# Antibody edits against a Dps family protein

The target was the Dps family protein of Peptoniphilus senegalensis.

Target sequence: MKQIKIYLADLWAANIMLHNLHWNVVGFNFKGVHEYTEALYNELFEYSDEVAEYIRQRGEVAFGNIKEYSETTSFENLENKEISCNDAVIKILEIIKFLNNSAKEIADSSDDFLLSNIMEDQMTNYIKQIWFMESMLANTNK

Starting Fv, with heavy (HC) and light (LC) chains each numbered sequentially: VH: EVQLQESGAELVRPGTSVKMSCKAAGYTFTFYAMGWVKQRPGHGLEWIGDIKIANGKTNYNEKFKGKATLTADTSSSTAYMQLSSLTSEDSALYYCARVAVYHDFALDYWGQGTLVTVSA VL: DIVMTQSPASLSASVGETVTITCRASENIEKELTWYQQKQGKSPQLLVYNANRLAEGVPSRFSGSGSGTQFSLKINSLQPEDFGSYYCQHTDIPPYTFGTGTKLEIK

Modelled complex:
């Protein structure tokens, strides 16, 4: 349960970071990255609800306040500044890789069939997004 | 690959302070906490504390409060520990180690250790 | 503080034997127990986390078990590279104290 609460905090922190990037990206690939970050934070919003509801289904109170999230999350605060599309994708890739590793460890350490299924479903998407972002960054020497 | 490179051995006098470093590479430094561990012959391993790099918050073993100070510099990906008011009891090998939150807060990668010798 | 006590303090065994090292917590720590291996002159290495989860690259002859206050590390078919010191650590609530250690020597 401790690891699940950290994961929930990480999903919300990542959501905020994705919004920051969504608003502040600049460059030739703006439209694509702007739209991609929006798709991602909408997906992470859904994942946070799934995790919080799992906590409730197991009879515990789901925590949901800004102070606890900021103290619990693994992630840093992004600066409020313009960022290139390339640097934004690099940051997003780091975030999604971390979330994927977290989901994997939660799934692997759980005897709870429901929790493992939720985590593995989220991992399926994380792995796809990692592939997309690595492909976007490939041959970036242009 | 994850690498933690600690600073070199220190020979110091009682009553002084020493500051050691732990340079991280191969991972996103700000996503993890850094733990510090003391090892003396015959005393095993002692947890000193950790620092959450993202926000600078520290947890100390009460035994080491006032003795150890943990800091970090995100721009150089380096964690630091300062030991103050040194005595012979502080002569030890000191490790930094990365805290893996999703591995049950295990210390999954360790530095090579910094040997501190306090000698009159 | 949660006190972690290991048994035995030292152990001699032959290659091919099976050994068991125990760790007792002074309070219930559920499954928040980690095992480390330290070979002579080297840094500790993560061996087992969450009581029974093997770290990456750790041979399957190692196994962890237990919950609550009683934990064990079992090494089946002991190999020459397995000698050294073994430490448990809890990660329930700070301070995250280590066990007293077990030195495994090969006869």
């Amino acid at each position: 349960m401790k690891q699940i609460k950290i994961y929930l905090a990480d999903l919300w922190a990542a959501n905020i970071m994705l919004h920051n990037l969504h608003w502040n990206v600049v460059g030739f690939n703006f439209k694509g990255v702007h739209e991609y970050t929006e798709a991602l934070y909408n997906e992470l919003f859904e994942y946070s609800d799934e995790v919080a509801e799992y906590i409730r289904q197991r009879g515990e109170v789901a925590f949901g306040n800004i102070k606890e999230y900021s103290e619990t999350t693994s992630f840093e605060n992004l600066e409020n500044k313009e960022i290139s599309c390339n640097d934004a994708v690099i940051k997003i890739l780091e975030i999604i890789k971390f979330l994927n590793n977290s989901a994997k460890e939660i799934a692997d350490s759980s005897d709870d069939f429901l929790l493992s299924n939720i985590m593995e479903d989220q991992m399926t998407n994380y792995i796809k997004q990692i592939w997309f972002m690595e492909s976007m960054l490939a041959n970036t020497n242009k | 690959e994850v690498q933690l490179q600690e600073s070199g051995a220190e020979l110091v006098r009682p009553g002084t302070s020493v500051k050691m470093s732990c340079k991280a590479a191969g991972y996103t430094f700000t996503f993890y906490a850094m733990g510090w561990v003391k090892q003396r012959p015959g005393h095993g391993l002692e947890w000193i504390g950790d620092i959450k790099i993202a926000n600078g918050k520290t947890n100390y073993n009460e035994k080491f409060k006032g003795k150890a100070t943990l800091t970090a510099d995100t721009s150089s990906s380096t964690a630091y520990m300062q030991l103050s008011s040194l005595t012979s009891e502080d002569s030890a090998l000191y490790y930094c180690a990365r805290v893996a939150v999703y591995h049950d807060f295990a210390l999954d990668y360790w530095g090579q250790g910094t040997l501190v010798t306090v000698s009159a | 503080d949660i006190v972690m006590t290991q048994s035995p303090a030292s152990l001699s065994a032959s290659v091919g034997e099976t050994v068991t090292i125990t760790c007792r917590a002074s309070e219930n720590i559920e499954k928040e127990l980690t095992w480390y291996q330290q070979k002579q002159g080297k840094s500790p290495q993560l061996l087992v986390y969450n009581a029974n989860r093997l770290a990456e690259g750790v041979p399957s002859r190692f196994s962890g078990s237990g919950s609550g206050t009683q934990f064990s590390l079992k090494i089946n078919s002991l190999q020459p590279e397995d000698f050294g010191s073994y430490y448990c650590q809890h990660t329930d609530i700070p301070p995250y104290t280590f066990g007293t250690g077990t030195k495994l020597e090969i006869k």

All structures and binding outcomes here were computed predictions, not measurements.

## HC Phe31Trp and LC Arg53Tyr

With HC Phe31Trp and LC Arg53Tyr, predicted binding was far weaker than for the starting design, the first reference. HC Phe31 had rested against target Phe75, Glu76, Glu94, Ile95 and Phe98, and LC Arg53 had formed a salt bridge with target Asp108. No reliable pose emerged, perhaps because tryptophan crowded the patch or tyrosine lacked the charge.

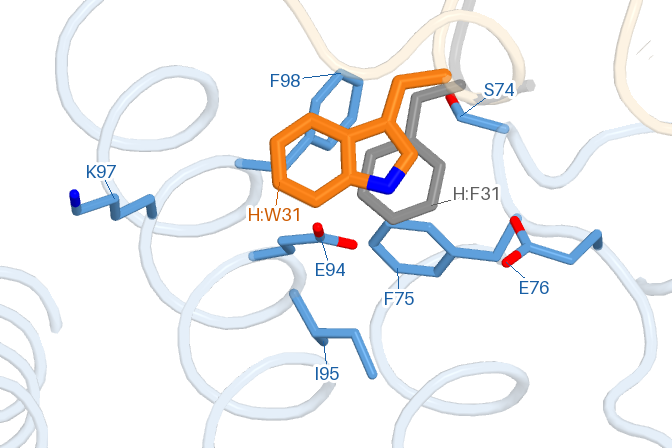
HC Phe31Trp is overlaid on the earlier pose near target Phe75, Ile95 and Phe98, with the old side chain gray, the new orange and the target blue. In every panel, a dashed line is a polar contact in that particular model; the description keeps to bonds found in a majority of the models.

## HC Tyr102Phe and Phe105Leu

HC Tyr102Phe with Phe105Leu was predicted to destabilize the complex severely, leaving no dependable pose. In CDR-H3, Tyr102 had lain against target Phe98, Ser102 and Glu105, while HC Phe105 covered target Lys2 and Ile6. Losing either the hydroxyl or the broad ring could have been responsible.

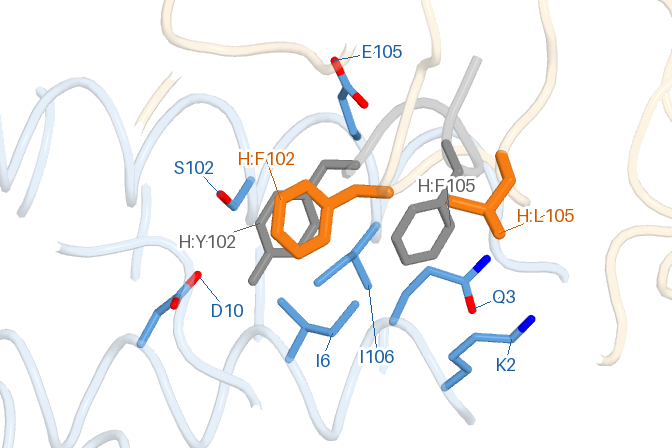
HC Tyr102Phe and Phe105Leu appear with target Lys2, Ile6, Asp10 and Glu105.

## HC Thr30Leu and Phe31Gly

The mutant combining HC Thr30Leu and Phe31Gly was predicted to bind far more weakly and could not be placed with confidence. Leucine could not reproduce the threonine's side-chain hydrogen bonding near target Glu76, and glycine offered nothing to the hydrophobic patch. CDR-H1 probably lost much of its grip.

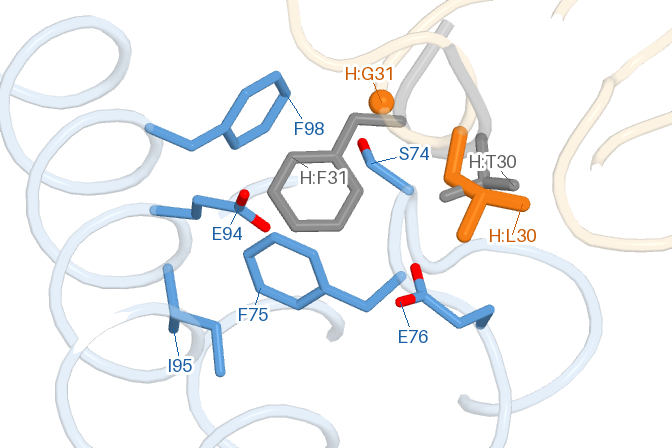
HC Thr30Leu and Phe31Gly are overlaid on the earlier pose beside target Phe75, Glu76 and Phe98.

## HC Thr28His and Tyr102Leu

HC Thr28His plus Tyr102Leu was greatly inferior by the score, with an uncertain pose. HC Thr28 had leaned only on target Glu94, whereas HC Tyr102 was more extensively engaged. That made the lost ring the likelier cause, though the edits were not separated.

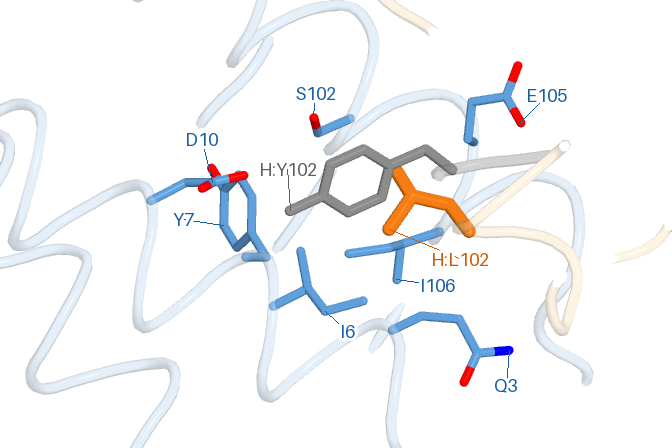
HC Tyr102Leu is shown among target Gln3, Ile6, Ser102 and Glu105.

## HC Val101Leu, LC Tyr49His and LC Asn50Gln

Together, HC Val101Leu, LC Tyr49His and LC Asn50Gln were predicted to diminish binding sharply. HC Val101 had touched target Ile6, framework LC Tyr49 had hydrogen-bonded to target Glu105, and LC Asn50 had grazed target Ser109. Changed side-chain lengths may have spoiled the fit, but no trustworthy pose showed how.

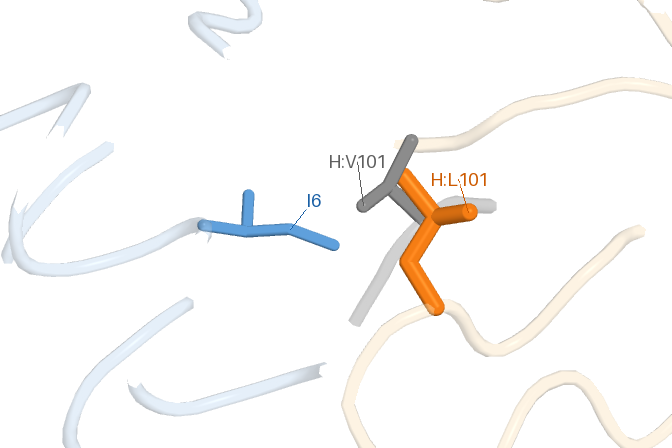
HC Val101Leu is drawn beside target Ile6.

## HC Asp104Leu and LC Glu32Gln

Predicted binding was much weaker with HC Asp104Leu and LC Glu32Gln, and the pose was unresolved. HC Asp104 had only brushed target Gln3, but LC Glu32 had formed a salt bridge with target Lys2. Removing both negative charges plausibly left that lysine less well accommodated.

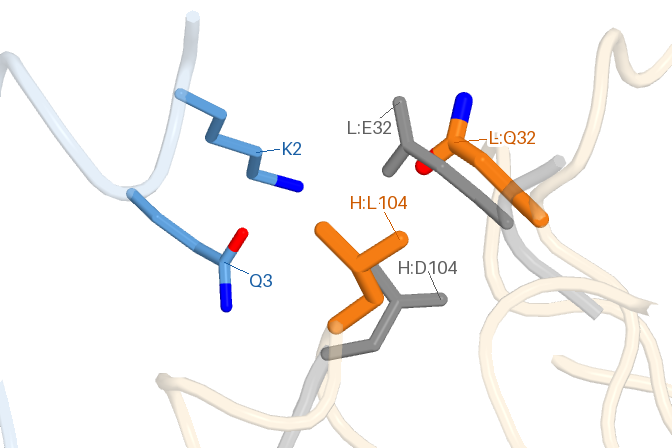
HC Asp104Leu and LC Glu32Gln appear with target Lys2 and Gln3.

## HC Ala54Ser and His103Ser

The HC Ala54Ser, His103Ser mutant was predicted to bind more tightly and became the reference. HC Ser54 kept alanine's contact with target Glu76. HC Ser103 gave up histidine's hydrogen bond to target Glu105, while the HC Val101 backbone gained one to target Gln3. The smaller residue may have let CDR-H3 settle better, although neither edit was tested alone.

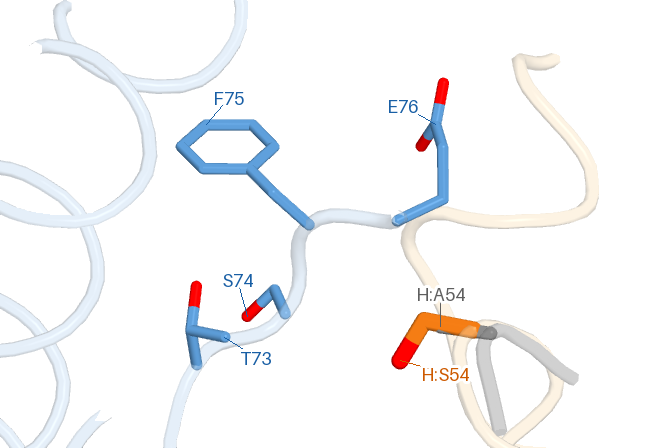
HC Ala54Ser is shown near target Ser74, Phe75 and Glu76.

## HC Lys52Arg, HC Tyr102Ile and LC Tyr49Arg

HC Lys52Arg, HC Tyr102Ile and LC Tyr49Arg were predicted to destabilize the complex greatly, and gave no credible pose. In the reference, HC Tyr102 nestled among target Ile6, Tyr7, Phe98 and Ile106 and hydrogen-bonded to target Asp10, a dual role isoleucine could not fill. The arginines may also have disturbed hydrogen bonds from HC Lys52 to the target backbone at Glu71–Thr73 and from LC Tyr49 to target Glu105.

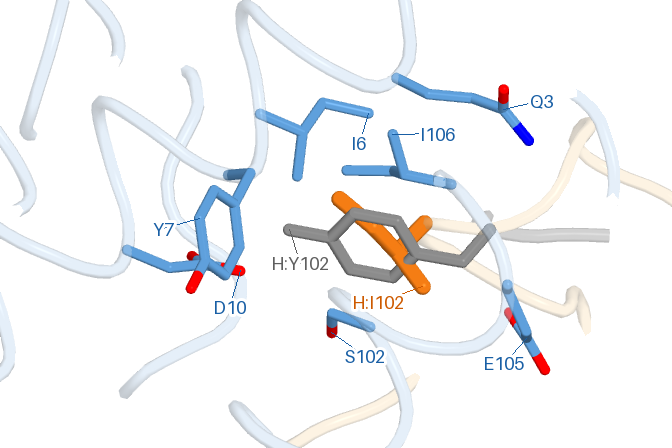
HC Tyr102Ile is drawn among target Ile6, Tyr7, Asp10 and Ile106.

## HC Asp104Ser and LC Tyr96Leu

HC Asp104Ser with LC Tyr96Leu was inferior by the score. HC position 104 still skimmed target Gln3, and LC position 96 had no lasting target contact before or after, so the effect was presumably indirect. LC Lys31 gained a salt bridge to target Asp111, but HC Val101 lost its hydrogen bond to target Gln3.

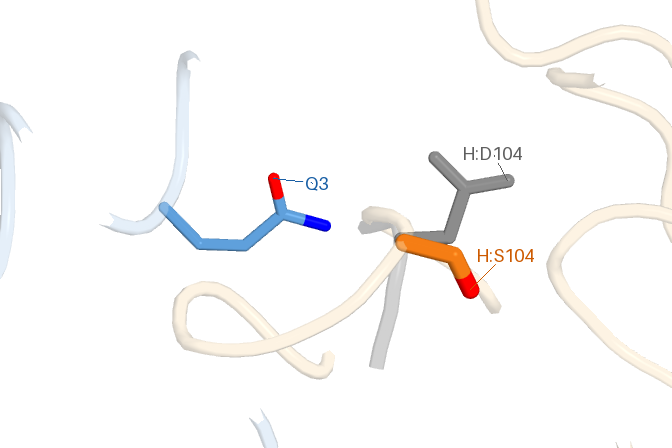
HC Asp104Ser appears beside target Gln3.

## LC Pro94Leu and Tyr96Leu

LC Pro94Leu and Tyr96Leu left predicted binding essentially unchanged, and the reference stood. Neither CDR-L3 position engaged the target steadily with its old or new side chain, which probably explained the tolerance.

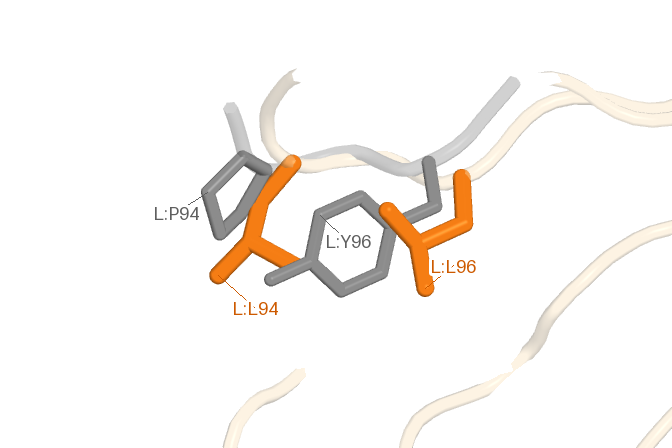
LC Pro94Leu and Tyr96Leu are shown with no target residue near enough to draw.

## LC Thr91Leu and Asp92Asn

The mutant bearing LC Thr91Leu and Asp92Asn was predicted to bind more weakly. The backbone hydrogen bond from LC position 91 to target Lys2 disappeared, as did the faint contact from LC position 92. HC Tyr102 reached target Asn101 but left target Gln3, Ile6 and Tyr7, suggesting that changes around the lysine had spread to CDR-H3.

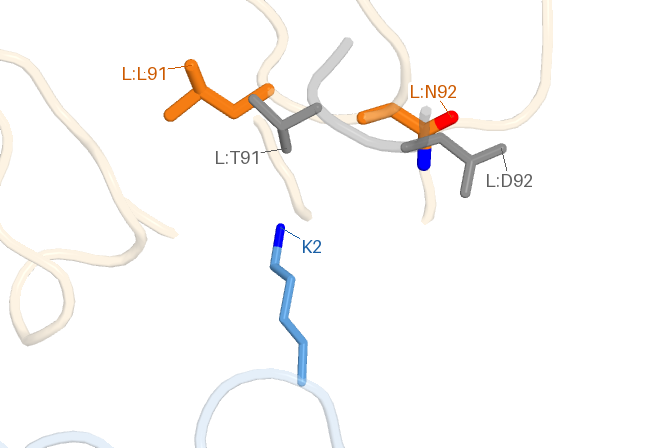
LC Thr91Leu and Asp92Asn are drawn with target Lys2.

## HC Tyr102Asn and LC Arg53Tyr

HC Tyr102Asn with LC Arg53Tyr was predicted to diminish binding drastically, leaving the pose in doubt. Asparagine was polar but probably too small to replace the ring's packing. LC Arg53 had lain against target Asp108 and Ser109 and bonded to the Asp108 backbone, so its loss may also have contributed.

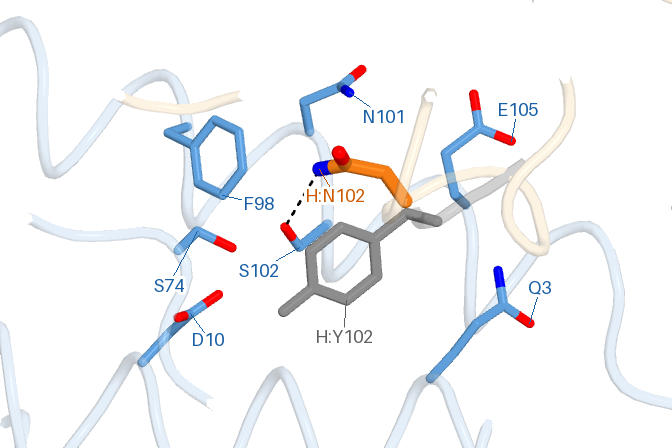
HC Tyr102Asn appears among target Asp10, Phe98, Ser102 and Glu105.

## HC Asp104Ser, LC Pro94Leu and LC Tyr96Leu

Predicted binding was weaker for HC Asp104Ser combined with LC Pro94Leu and Tyr96Leu. The edited positions kept their marginal or absent contacts, but LC Glu32 lost its salt bridge to target Lys2. Since the LC pair alone had been neutral, HC Asp104Ser appeared costly in this setting.

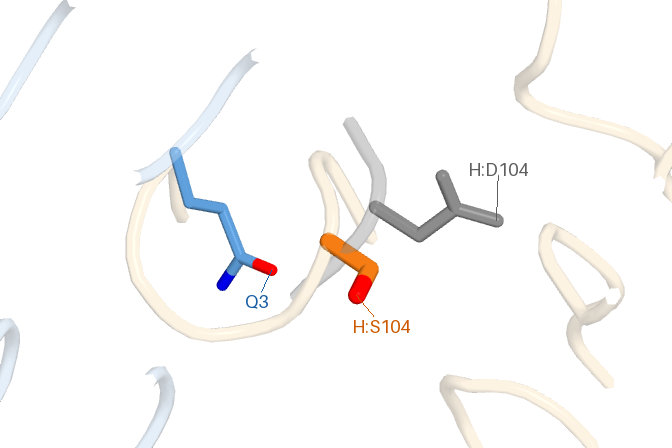
HC Asp104Ser is shown next to target Gln3.

## HC Thr28Ile, HC Asp104Ser and LC Tyr96Leu

HC Thr28Ile, HC Asp104Ser and LC Tyr96Leu were predicted to boost binding, and all were kept. The last two had been unfavorable as a pair, so HC Thr28Ile made the difference in this background. Its own contacts did not explain why: threonine had grazed target Glu94, and isoleucine made no steady contact.

Instead the pose shifted. HC Thr30 left target Glu76, HC Phe31 exchanged target Phe75 for Lys97 and Asn101, and HC Tyr32 gained a hydrogen bond to target Glu105.

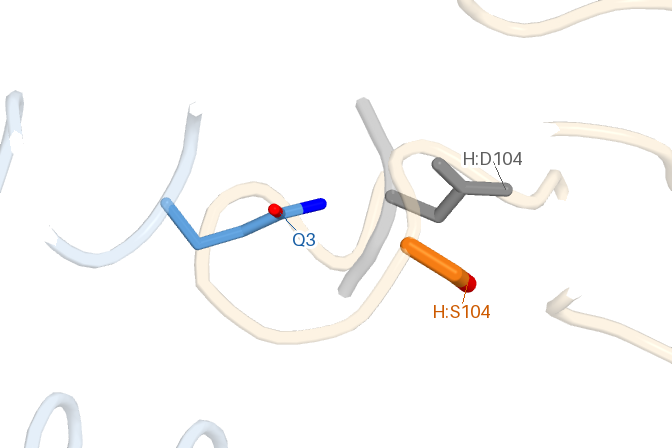
HC Asp104Ser is drawn with target Gln3.

## The resulting design and the target's preferences

The best design carried HC Thr28Ile, Ala54Ser, His103Ser and Asp104Ser, plus LC Tyr96Leu. It was predicted to bind far more tightly than the start, with moderate confidence in the modelled interface.

Final sequence: VH: EVQLQESGAELVRPGTSVKMSCKAAGYIFTFYAMGWVKQRPGHGLEWIGDIKISNGKTNYNEKFKGKATLTADTSSSTAYMQLSSLTSEDSALYYCARVAVYSSFALDYWGQGTLVTVSA VL: DIVMTQSPASLSASVGETVTITCRASENIEKELTWYQQKQGKSPQLLVYNANRLAEGVPSRFSGSGSGTQFSLKINSLQPEDFGSYYCQHTDIPPLTFGTGTKLEIK

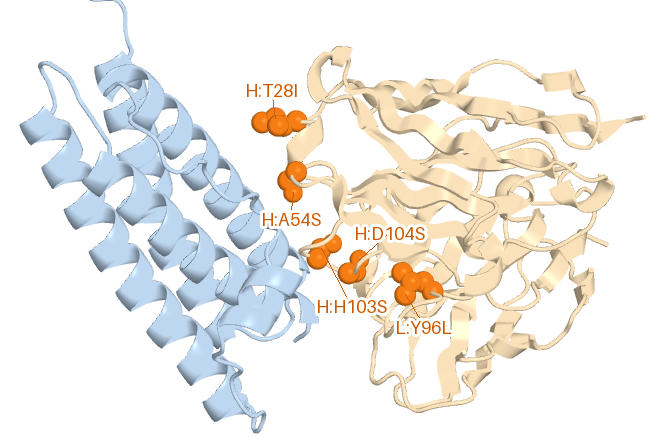
The final complex shows the target in pale blue, the binder in pale orange and the side chains changed from the start as orange spheres.

The predictions favored aromatic side chains against the target's helices. HC Tyr102 packed among target Ile6, Tyr7, Phe98 and Ile106 while hydrogen-bonding to target Asp10 and Ser74. HC Phe31 covered target Phe98, HC Phe105 met target Lys2 and Ile6, and HC Tyr32 bonded to target Glu105.

Polar groups suited the margins. Small serines fitted at HC 54 and 103, and HC Ser54, Asn55 and Lys57 bonded to the backbone of the target's Glu71–Ser74 stretch. Positively charged LC Arg53 complemented target Asp108 and Asp111, while the backbone of LC Thr91 and Asp92 held target Lys2.

The predictions argued against replacing HC Tyr102, HC Phe31 or LC Arg53, or neutralizing the LC acids near target Lys2, although each such edit had been tested only alongside others. LC 94 and 96 tolerated leucine, while isoleucine at HC 28 was favored in the one combination tried, apparently through its effect on the pose.